# Side-chain swaps in a minibinder for Cas2

The target is the bacterial CRISPR-associated endoribonuclease Cas2.

Target sequence: MTCVVAYDIESDAVRTRLAKFLEGQGVRLQKSVFAVDVERHTFKRFLGQIEGITRKTGKVAVFRLCVGCQNNALGVGEGGERFHVF

Starting binder sequence: SSKEAIKSFFEKIKNYLEKLGMADEEIKEIIEKIIKLLEEDDWKKARKESKKLANAIEKIAEKVKDPKKRLILKALYGQVLVLYEMIKKEENS

A model of the two together, with the target as the first chain:
């Protein structure tokens, strides 16, 4: 399934590390926006990888294009708090 | 089918924008036109109209001051670009 990852990160170091990780996983759509193909059963691991890179810094939103999913949009706020966007 | 899935994702984008208070008449008309064009199997026009939607969302995101809303709009923009590529693939199939 395709996931869209958007981020807003002030730290240049953290932003660069996340961008490099996402470049290795998928394709850049815009400066802070990527598309990544992720299996449904590995989705939580993918979120964990993003969270490990950002380490409570900045905001990340992840949208999954999933027909059968209950929740298609997830976000990580400042301080590492997760929130459901939709 | 691909058509039904793509249509449902555009419906969801409309609903998300409504929840954000950012689904003005122009945006709603663009989305409704995309859905109609997909129903008519006019993949070329649907692709062009979806690019117009992406541009409209991007313009809104540039003006929004709320960082959480701006991030959500960036993600919706990316979602429309993915749907644009899916439509393009159907057009070329």
């Amino acid at each position: 399934m395709t996931c869209v990852v958007a981020y807003d990160i002030e730290s240049d170091a953290v932003r660069t590390r996340l961008a490099k990780f996402l470049e290795g996983q998928g394709v850049r759509l815009q400066k802070s926006v990527f598309a990544v193909d992720v299996e449904r059963h590995t989705f939580k691991r993918f979120l964990g990888q993003i969270e490990g890179i950002t380490r409570k810094t900045g905001k990340v939103a992840v949208f999954r294009l999933c027909v059968g999913c209950q929740n298609n949009a997830l976000g990580v706020g400042e301080g590492g708090e997760r929130f459901h966007v939709f | 089918s691909s058509k039904e899935a793509i249509k449902s994702f555009f419906e969801k984008i409309k609903n998300y924008l409504e929840k954000l208070g950012m689904a003005d008449e122009e945006i709603k008309e663009i989305i409704e036109k995309i859905i109609k064009l997909l129903e008519e199997d006019d993949w070329k026009k649907a692709r062009k109209e979806s690019k117009k939607l992406a541009n409209a969302i991007e313009k809104i995101a540039e003006k929004v001051k709320d960082p959480k809303k701006r991030l959500i709009l960036k993600a919706l923009y990316g979602q429309v670009l993915v749907l644009y590529e899916m439509i393009k693939k159907e057009e070329n199939s």

All structures and binding outcomes here are computed predictions, with no experimental measurement behind them.

## Candidate 1: Y77W

Problem: How does the starting binder, the first parent, respond to Y77W in helix 4?

Solution: It is predicted to bind worse, so the parent stays. Both rings rest against target Q30, so the larger one finds no new partner. The contacts do not explain the decline.

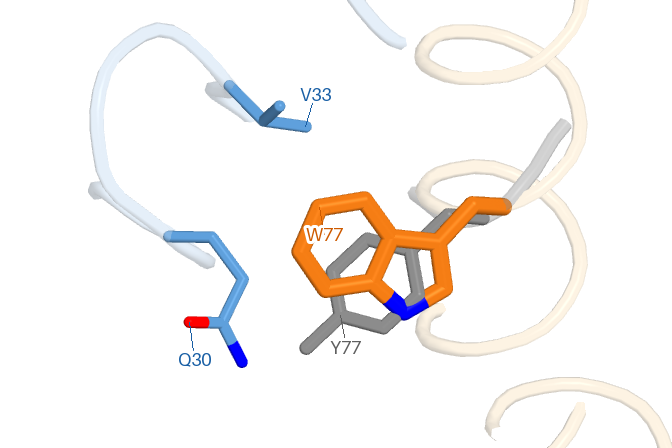
Y77W near target Q30 and V33, with the old side chain gray, the new one orange and target residues blue. Each close-up shows one of several predicted models, with close polar atoms joined by dashes; the text follows the consensus of the predictions, so the two can differ.

## Candidate 2: F9L, K12E, K68R

Problem: What follows from F9L and K12E in helix 1, with K68R in helix 4?

Solution: The modelled interface deteriorates sharply, and the swaps are dropped. Binder F9 covers target loop residues L65, C66 and V67, whereas leucine reaches only L65. Binder E12 gains a hydrogen bond to target N72, and binder R68 trades contact with target F83 for a salt bridge to target E81. Lost nonpolar contact may outweigh these polar gains, but no swap is isolated.

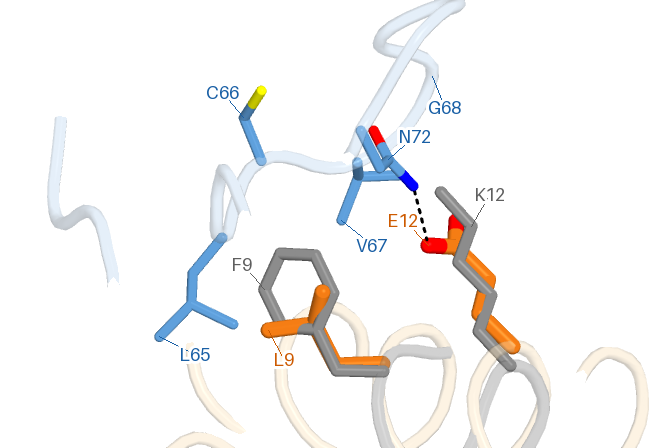
F9L and K12E beside target L65, C66, V67, G68 and N72.

## Candidate 3: G78M

Problem: What does G78M do in helix 4?

Solution: The candidate is far less likely to bind, by the model, and is discarded. Binder G78 lightly brushes target V4, L29 and V33; with methionine, no reliable complex emerges. Glycine probably lets the helix lie close to these strands, leaving little room for a long side chain.

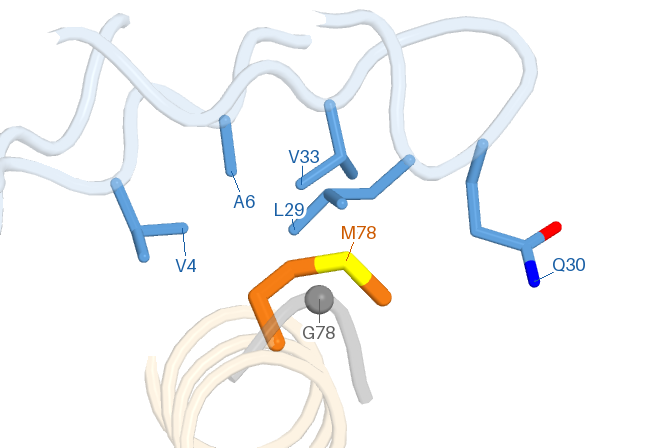
G78M among target V4, A6, L29, Q30 and V33.

## Candidate 4: Q79M

Problem: How does Q79M, one position further along, compare with the parent?

Solution: This is a better predicted binder and becomes the parent. Glutamine lies against target L65, while methionine reaches target V4 and F63. A flexible, nonpolar chain plausibly suits this hydrophobic patch better than an amide does. The gain comes despite binder I72 losing contact with target V85.

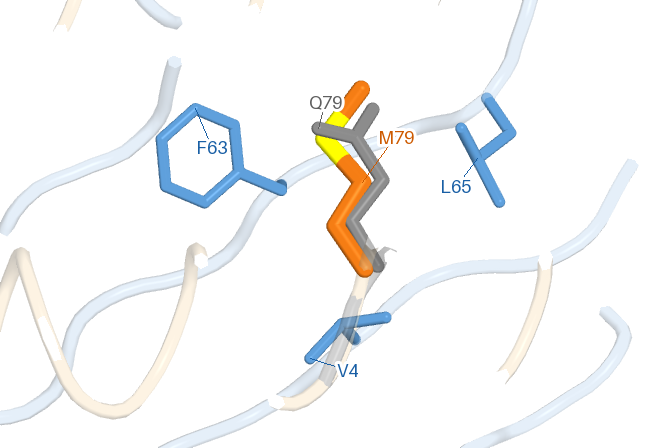
Q79M with target V4, F63 and L65.

## Candidate 5: Y77W

Problem: What does Y77W do with binder M79 in place?

Solution: Predicted binding is about unchanged, and the parent is retained. Tryptophan again replaces tyrosine against target Q30, while binder E58 loses its hydrogen bond to that residue. The larger ring helps in neither background, though its cost seems to depend on context.

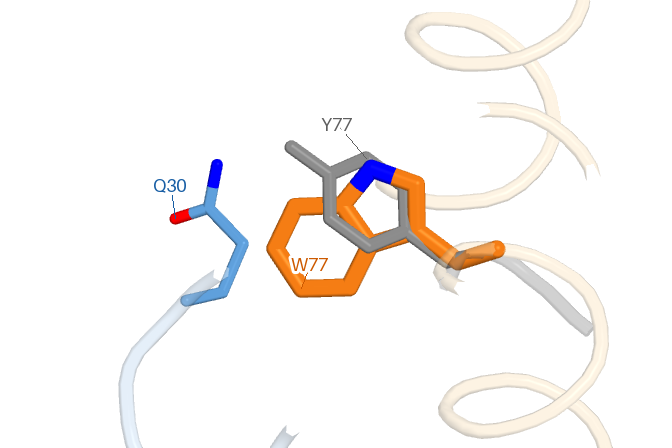
Y77W next to target Q30.

## Candidate 6: K74T, A75S, L81A

Problem: What is the combined effect of K74T, A75S and L81A in helix 4?

Solution: The set is predicted to diminish binding greatly and is rejected. Binder position 74 makes only faint contacts before and after. Binder S75 and A81 lose their predecessors' packing against target F63 and L29, respectively, and binder L76 also leaves F63. Thinner hydrophobic coverage and a hydroxyl in nonpolar surroundings could both contribute.

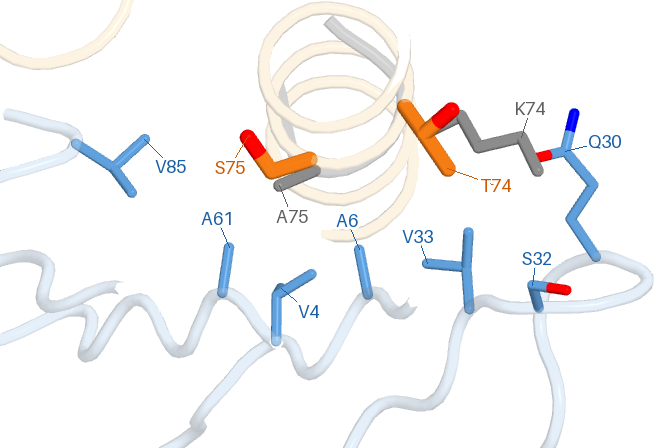
A75S and K74T near target V4, A6, Q30, S32, V33, A61 and V85.

## Candidate 7: F9V, A75Y, M79Y

Problem: How does the binder fare with F9V in helix 1 and A75Y and M79Y in helix 4?

Solution: It is a much poorer predicted binder, so the parent stands. The model cannot place it with confidence. In the parent, binder A75 and M79 both meet target F63, where two tyrosines may cause crowding. Valine also offers the target's L65–V67 loop less surface than phenylalanine. These possible causes cannot be separated.

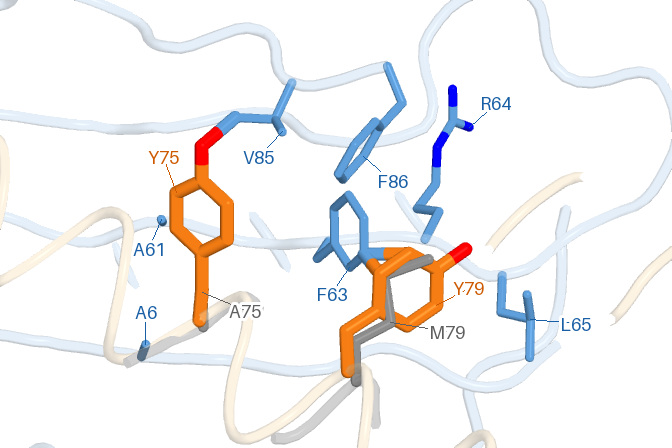
M79Y and A75Y with target A6, A61, F63, R64, L65, V85 and F86.

## Candidate 8: E58D, Y77H, M79L

Problem: What happens when E58D in helix 3 joins Y77H and M79L?

Solution: The modelled interface holds roughly steady, and the parent continues. The shorter binder D58 loses the hydrogen bond to target Q30, but binder H77 forms one where tyrosine simply packed. Binder L79 contacts target L65 instead of V4 and F63. Each swap may be mild, or their effects may cancel.

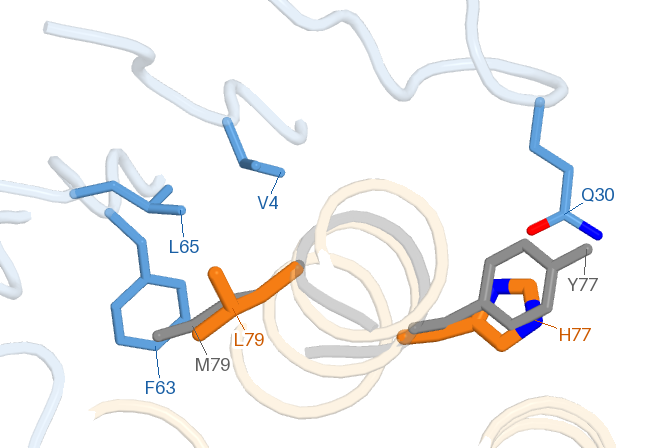
M79L and Y77H near target V4, Q30, F63 and L65.

## Candidate 9: L71K

Problem: What is the effect of L71K in helix 4?

Solution: Predicted binding falls steeply, and leucine stays. Binder L71 nestles among target strand residues A6, Y7, K59, V60 and A61, while the lysine variant has no dependable placement. Burying a charge in this largely nonpolar site, close to target K59, is probably costly.

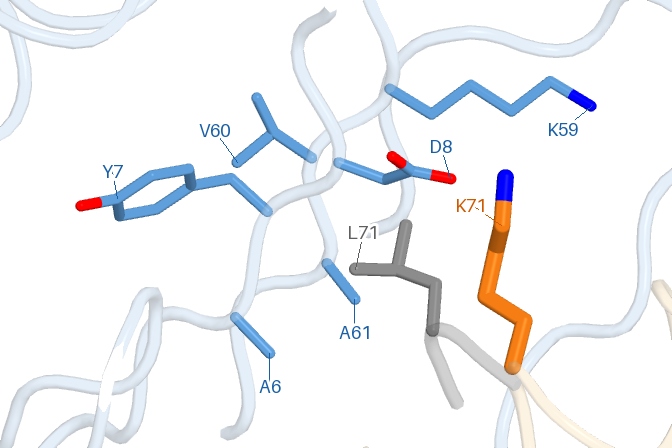
L71K among target A6, Y7, D8, K59, V60 and A61.

## Candidate 10: Y77P

Problem: How does Y77P compare with the parent?

Solution: It is predicted to bind worse and is set aside. Proline only grazes target Q30, which tyrosine covers, and its missing backbone NH may disturb helix 4. New contacts from binder P67 to target K59 and binder I72 to target V85 do not compensate.

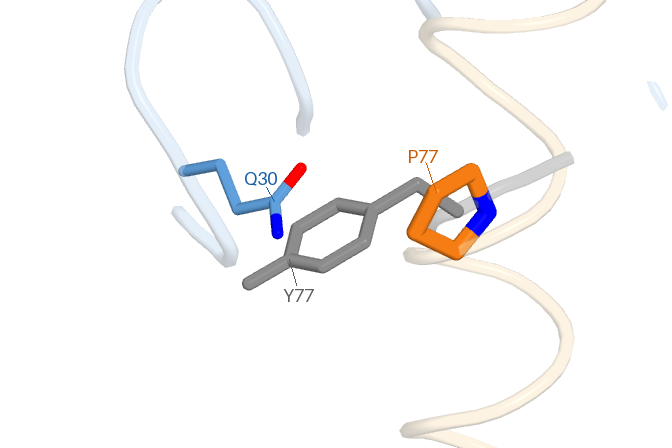
Y77P beside target Q30.

## Candidate 11: P67S, Y77F, M79R

Problem: Where do P67S, Y77F and M79R leave the design?

Solution: The modelled interface deteriorates greatly, so none is kept. Binder position 67 shifts a faint contact from target D8 to K59, and binder F77 still meets target Q30. Binder R79 lies against target L65, giving up methionine's contacts with V4 and F63. A charge at this hydrophobic patch is a plausible cause, though it is not tested alone.

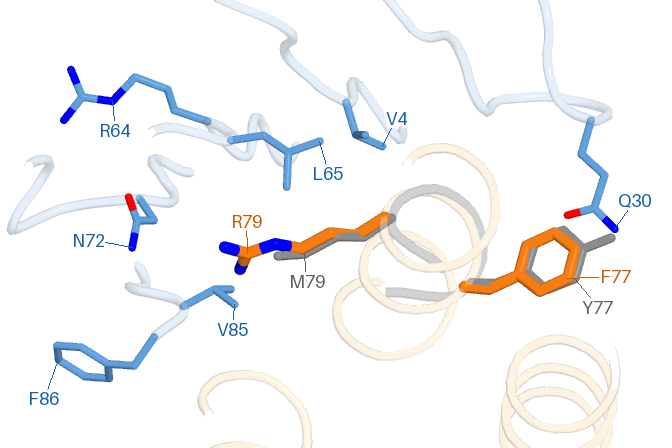
M79R and Y77F with target V4, Q30, R64, L65, N72, V85 and F86.

## Candidate 12: F9L, K68E, I72L

Problem: What results from combining F9L with K68E and I72L?

Solution: The candidate is about as likely to bind as the parent, by the model, and does not replace it. Binder L9 keeps target L65 and V67 but loses C66. Binder position 68, without a steady partner in this parent, now hydrogen-bonds to target H84. Binder L72 exchanges isoleucine's faint contact with target F63 for packing against H84 and F86. Leucine at binder position 9 is thus tolerable here, which cautions against blaming it alone for candidate 2.

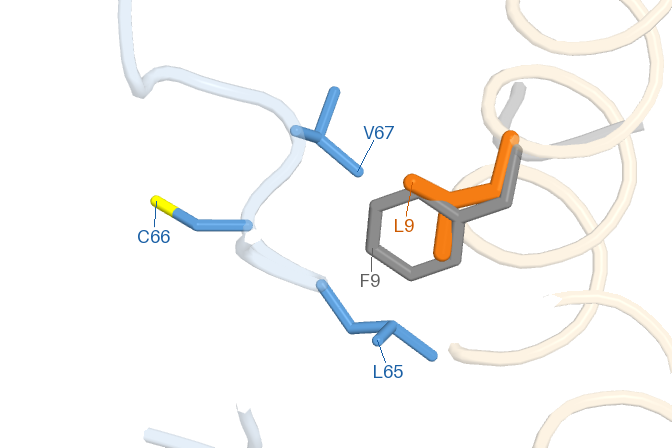
F9L against target L65, C66 and V67.

## Candidate 13: G78W

Problem: What does G78W do to the parent?

Solution: It is predicted to diminish binding severely, so glycine remains. Tryptophan makes fuller contact than glycine, meeting target L29, Q30 and V33 and hydrogen-bonding to Q30. However, binder E58 and Y77 lose target Q30, and binder V82 loses target T2, while new contacts appear elsewhere. Together with G78M, this suggests that bulk here displaces the helix, even when the new side chain finds partners.

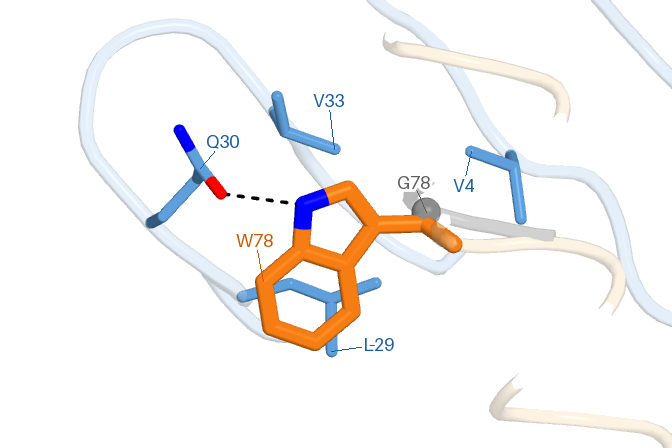
G78W among target V4, L29, Q30 and V33.

## Candidate 14: S8K, E58Y, Y77Q

Problem: How do S8K, E58Y and Y77Q, spread over three helices, work together?

Solution: They are predicted to boost binding, and all pass into the new parent. Two roles switch around target Q30: binder position 58 goes from hydrogen bonding to packing, and position 77 does the reverse. Glutamine's amide can both donate and accept hydrogen bonds, which suits this partner. Binder K8 skims target V67, where serine has no steady contact. Binder L20 and I72 also gain target F86 and V85, respectively. No single swap can take the credit.

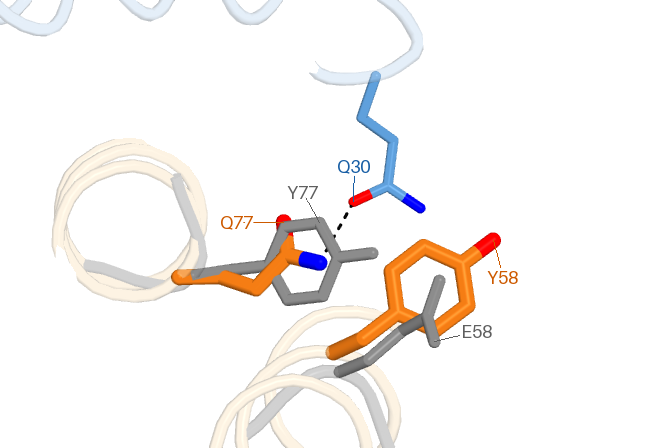
Y77Q and E58Y around target Q30.

## Candidate 15: Y16M, L71W, K74M

Problem: What comes of Y16M in helix 1 with L71W and K74M in helix 4?

Solution: The result is a far poorer predicted binder, and the parent is kept. Binder W71 loses leucine's contacts with target A6 and Y7 and spreads toward D8, G75 and F83. Binder M16 trades target F63 for V85, and binder M74 firms up a contact with target V33. Binder K19, L20 and I72 all lose target F86. An oversized ring may unseat the helix, but the other swaps could contribute.

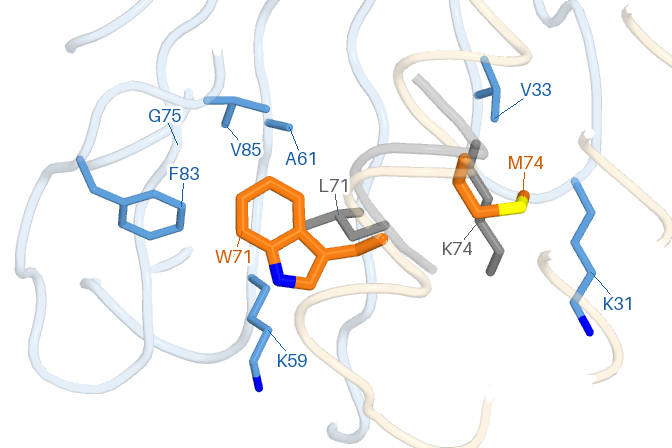
L71W and K74M with target K31, V33, K59, A61, G75, F83 and V85.

## Candidate 16: P67Q, A75E, L81A

Problem: How does helix 4 respond to P67Q, A75E and L81A?

Solution: The candidate is much less likely to bind, by the model, and is dropped. No trustworthy arrangement is found. Glutamate puts a charge where binder A75 meets target F63, and alanine shortens the side chain that covers target L29. Either could matter, as could replacing binder P67, although it only brushes target D8.

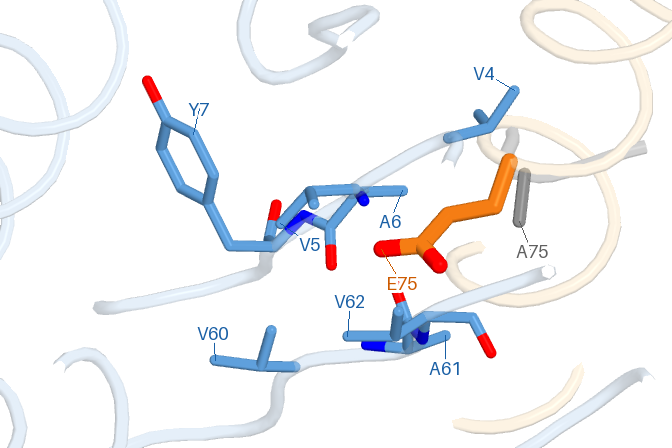
A75E laid onto the parent's pose, with target V4, V5, A6, Y7, V60, A61 and V62.

## Candidate 17: A75G

Problem: What does A75G do on its own?

Solution: The modelled interface improves, and the swap is kept. Alanine presses against target F63, whereas glycine only skims V4, A6 and F63. Binder K19 moves from target F86 to L74, binder L20 also leaves F86, and binder I72 loses target V85. The contacts alone do not explain the gain. Removing the methyl group may let the helix settle more comfortably, consistent with the poor predictions for candidates carrying serine, tyrosine or glutamate here, although each has other swaps too.

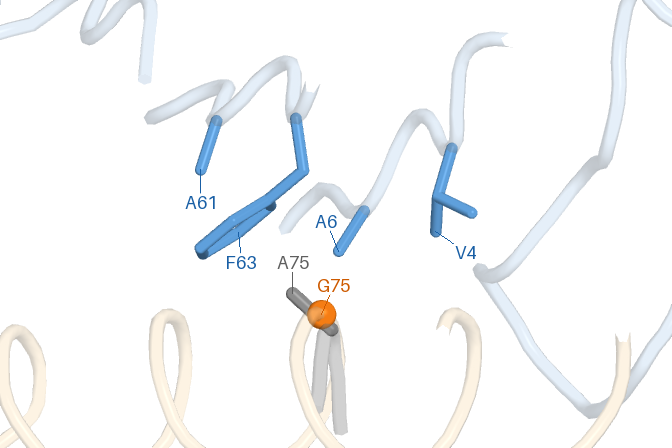
A75G facing target V4, A6, A61 and F63.

## The resulting design

Candidate 17 is the best overall, carrying S8K, E58Y, A75G, Y77Q and Q79M. It is predicted to bind far better than the starting design, and its interface is modelled with confidence.

Final binder sequence: SSKEAIKKFFEKIKNYLEKLGMADEEIKEIIEKIIKLLEEDDWKKARKESKKLANAIYKIAEKVKDPKKRLILKGLQGMVLVLYEMIKKEENS

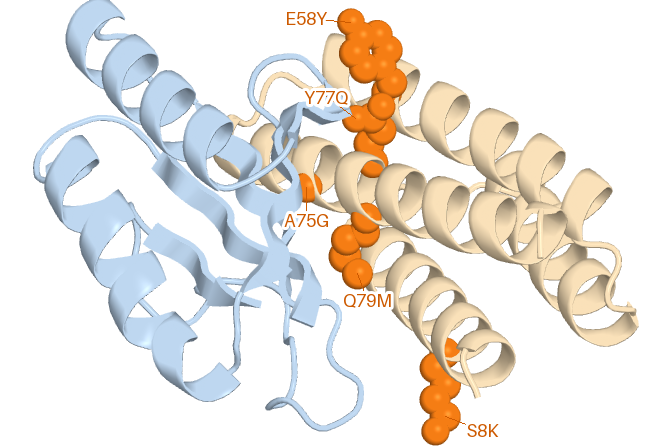
The whole final complex, with the target pale blue, the binder pale orange and side chains that differ from the start as orange spheres.

## What this target wants from a binder

The predictions favor a helix lying close against the target's strands, with glycine at binder positions 75 and 78 and nonpolar side chains around them. Binder L71 fills the site around target A6 and A61, while M79 covers target V4, F63 and L65. Binder I72 and L76 also meet target F63, L81 meets target L29, and V82 meets target T2 and L65.

From helix 1, binder F9 covers the target's L65–V67 loop, and Y16, K19 and L20 gather at target L74. Polar partners find a place too: binder R70 forms a salt bridge with target D8, and the favored design pairs binder Y58 with Q77 near target Q30.

The predictions argue against bulk at binder position 78, lysine at 71 and proline at 77. Less directly, from combined swaps, they discourage anything larger than alanine at 75, tryptophan at 71, arginine or tyrosine at 79, and alanine at 81. Overall, they favor a close fit over simply adding contacts.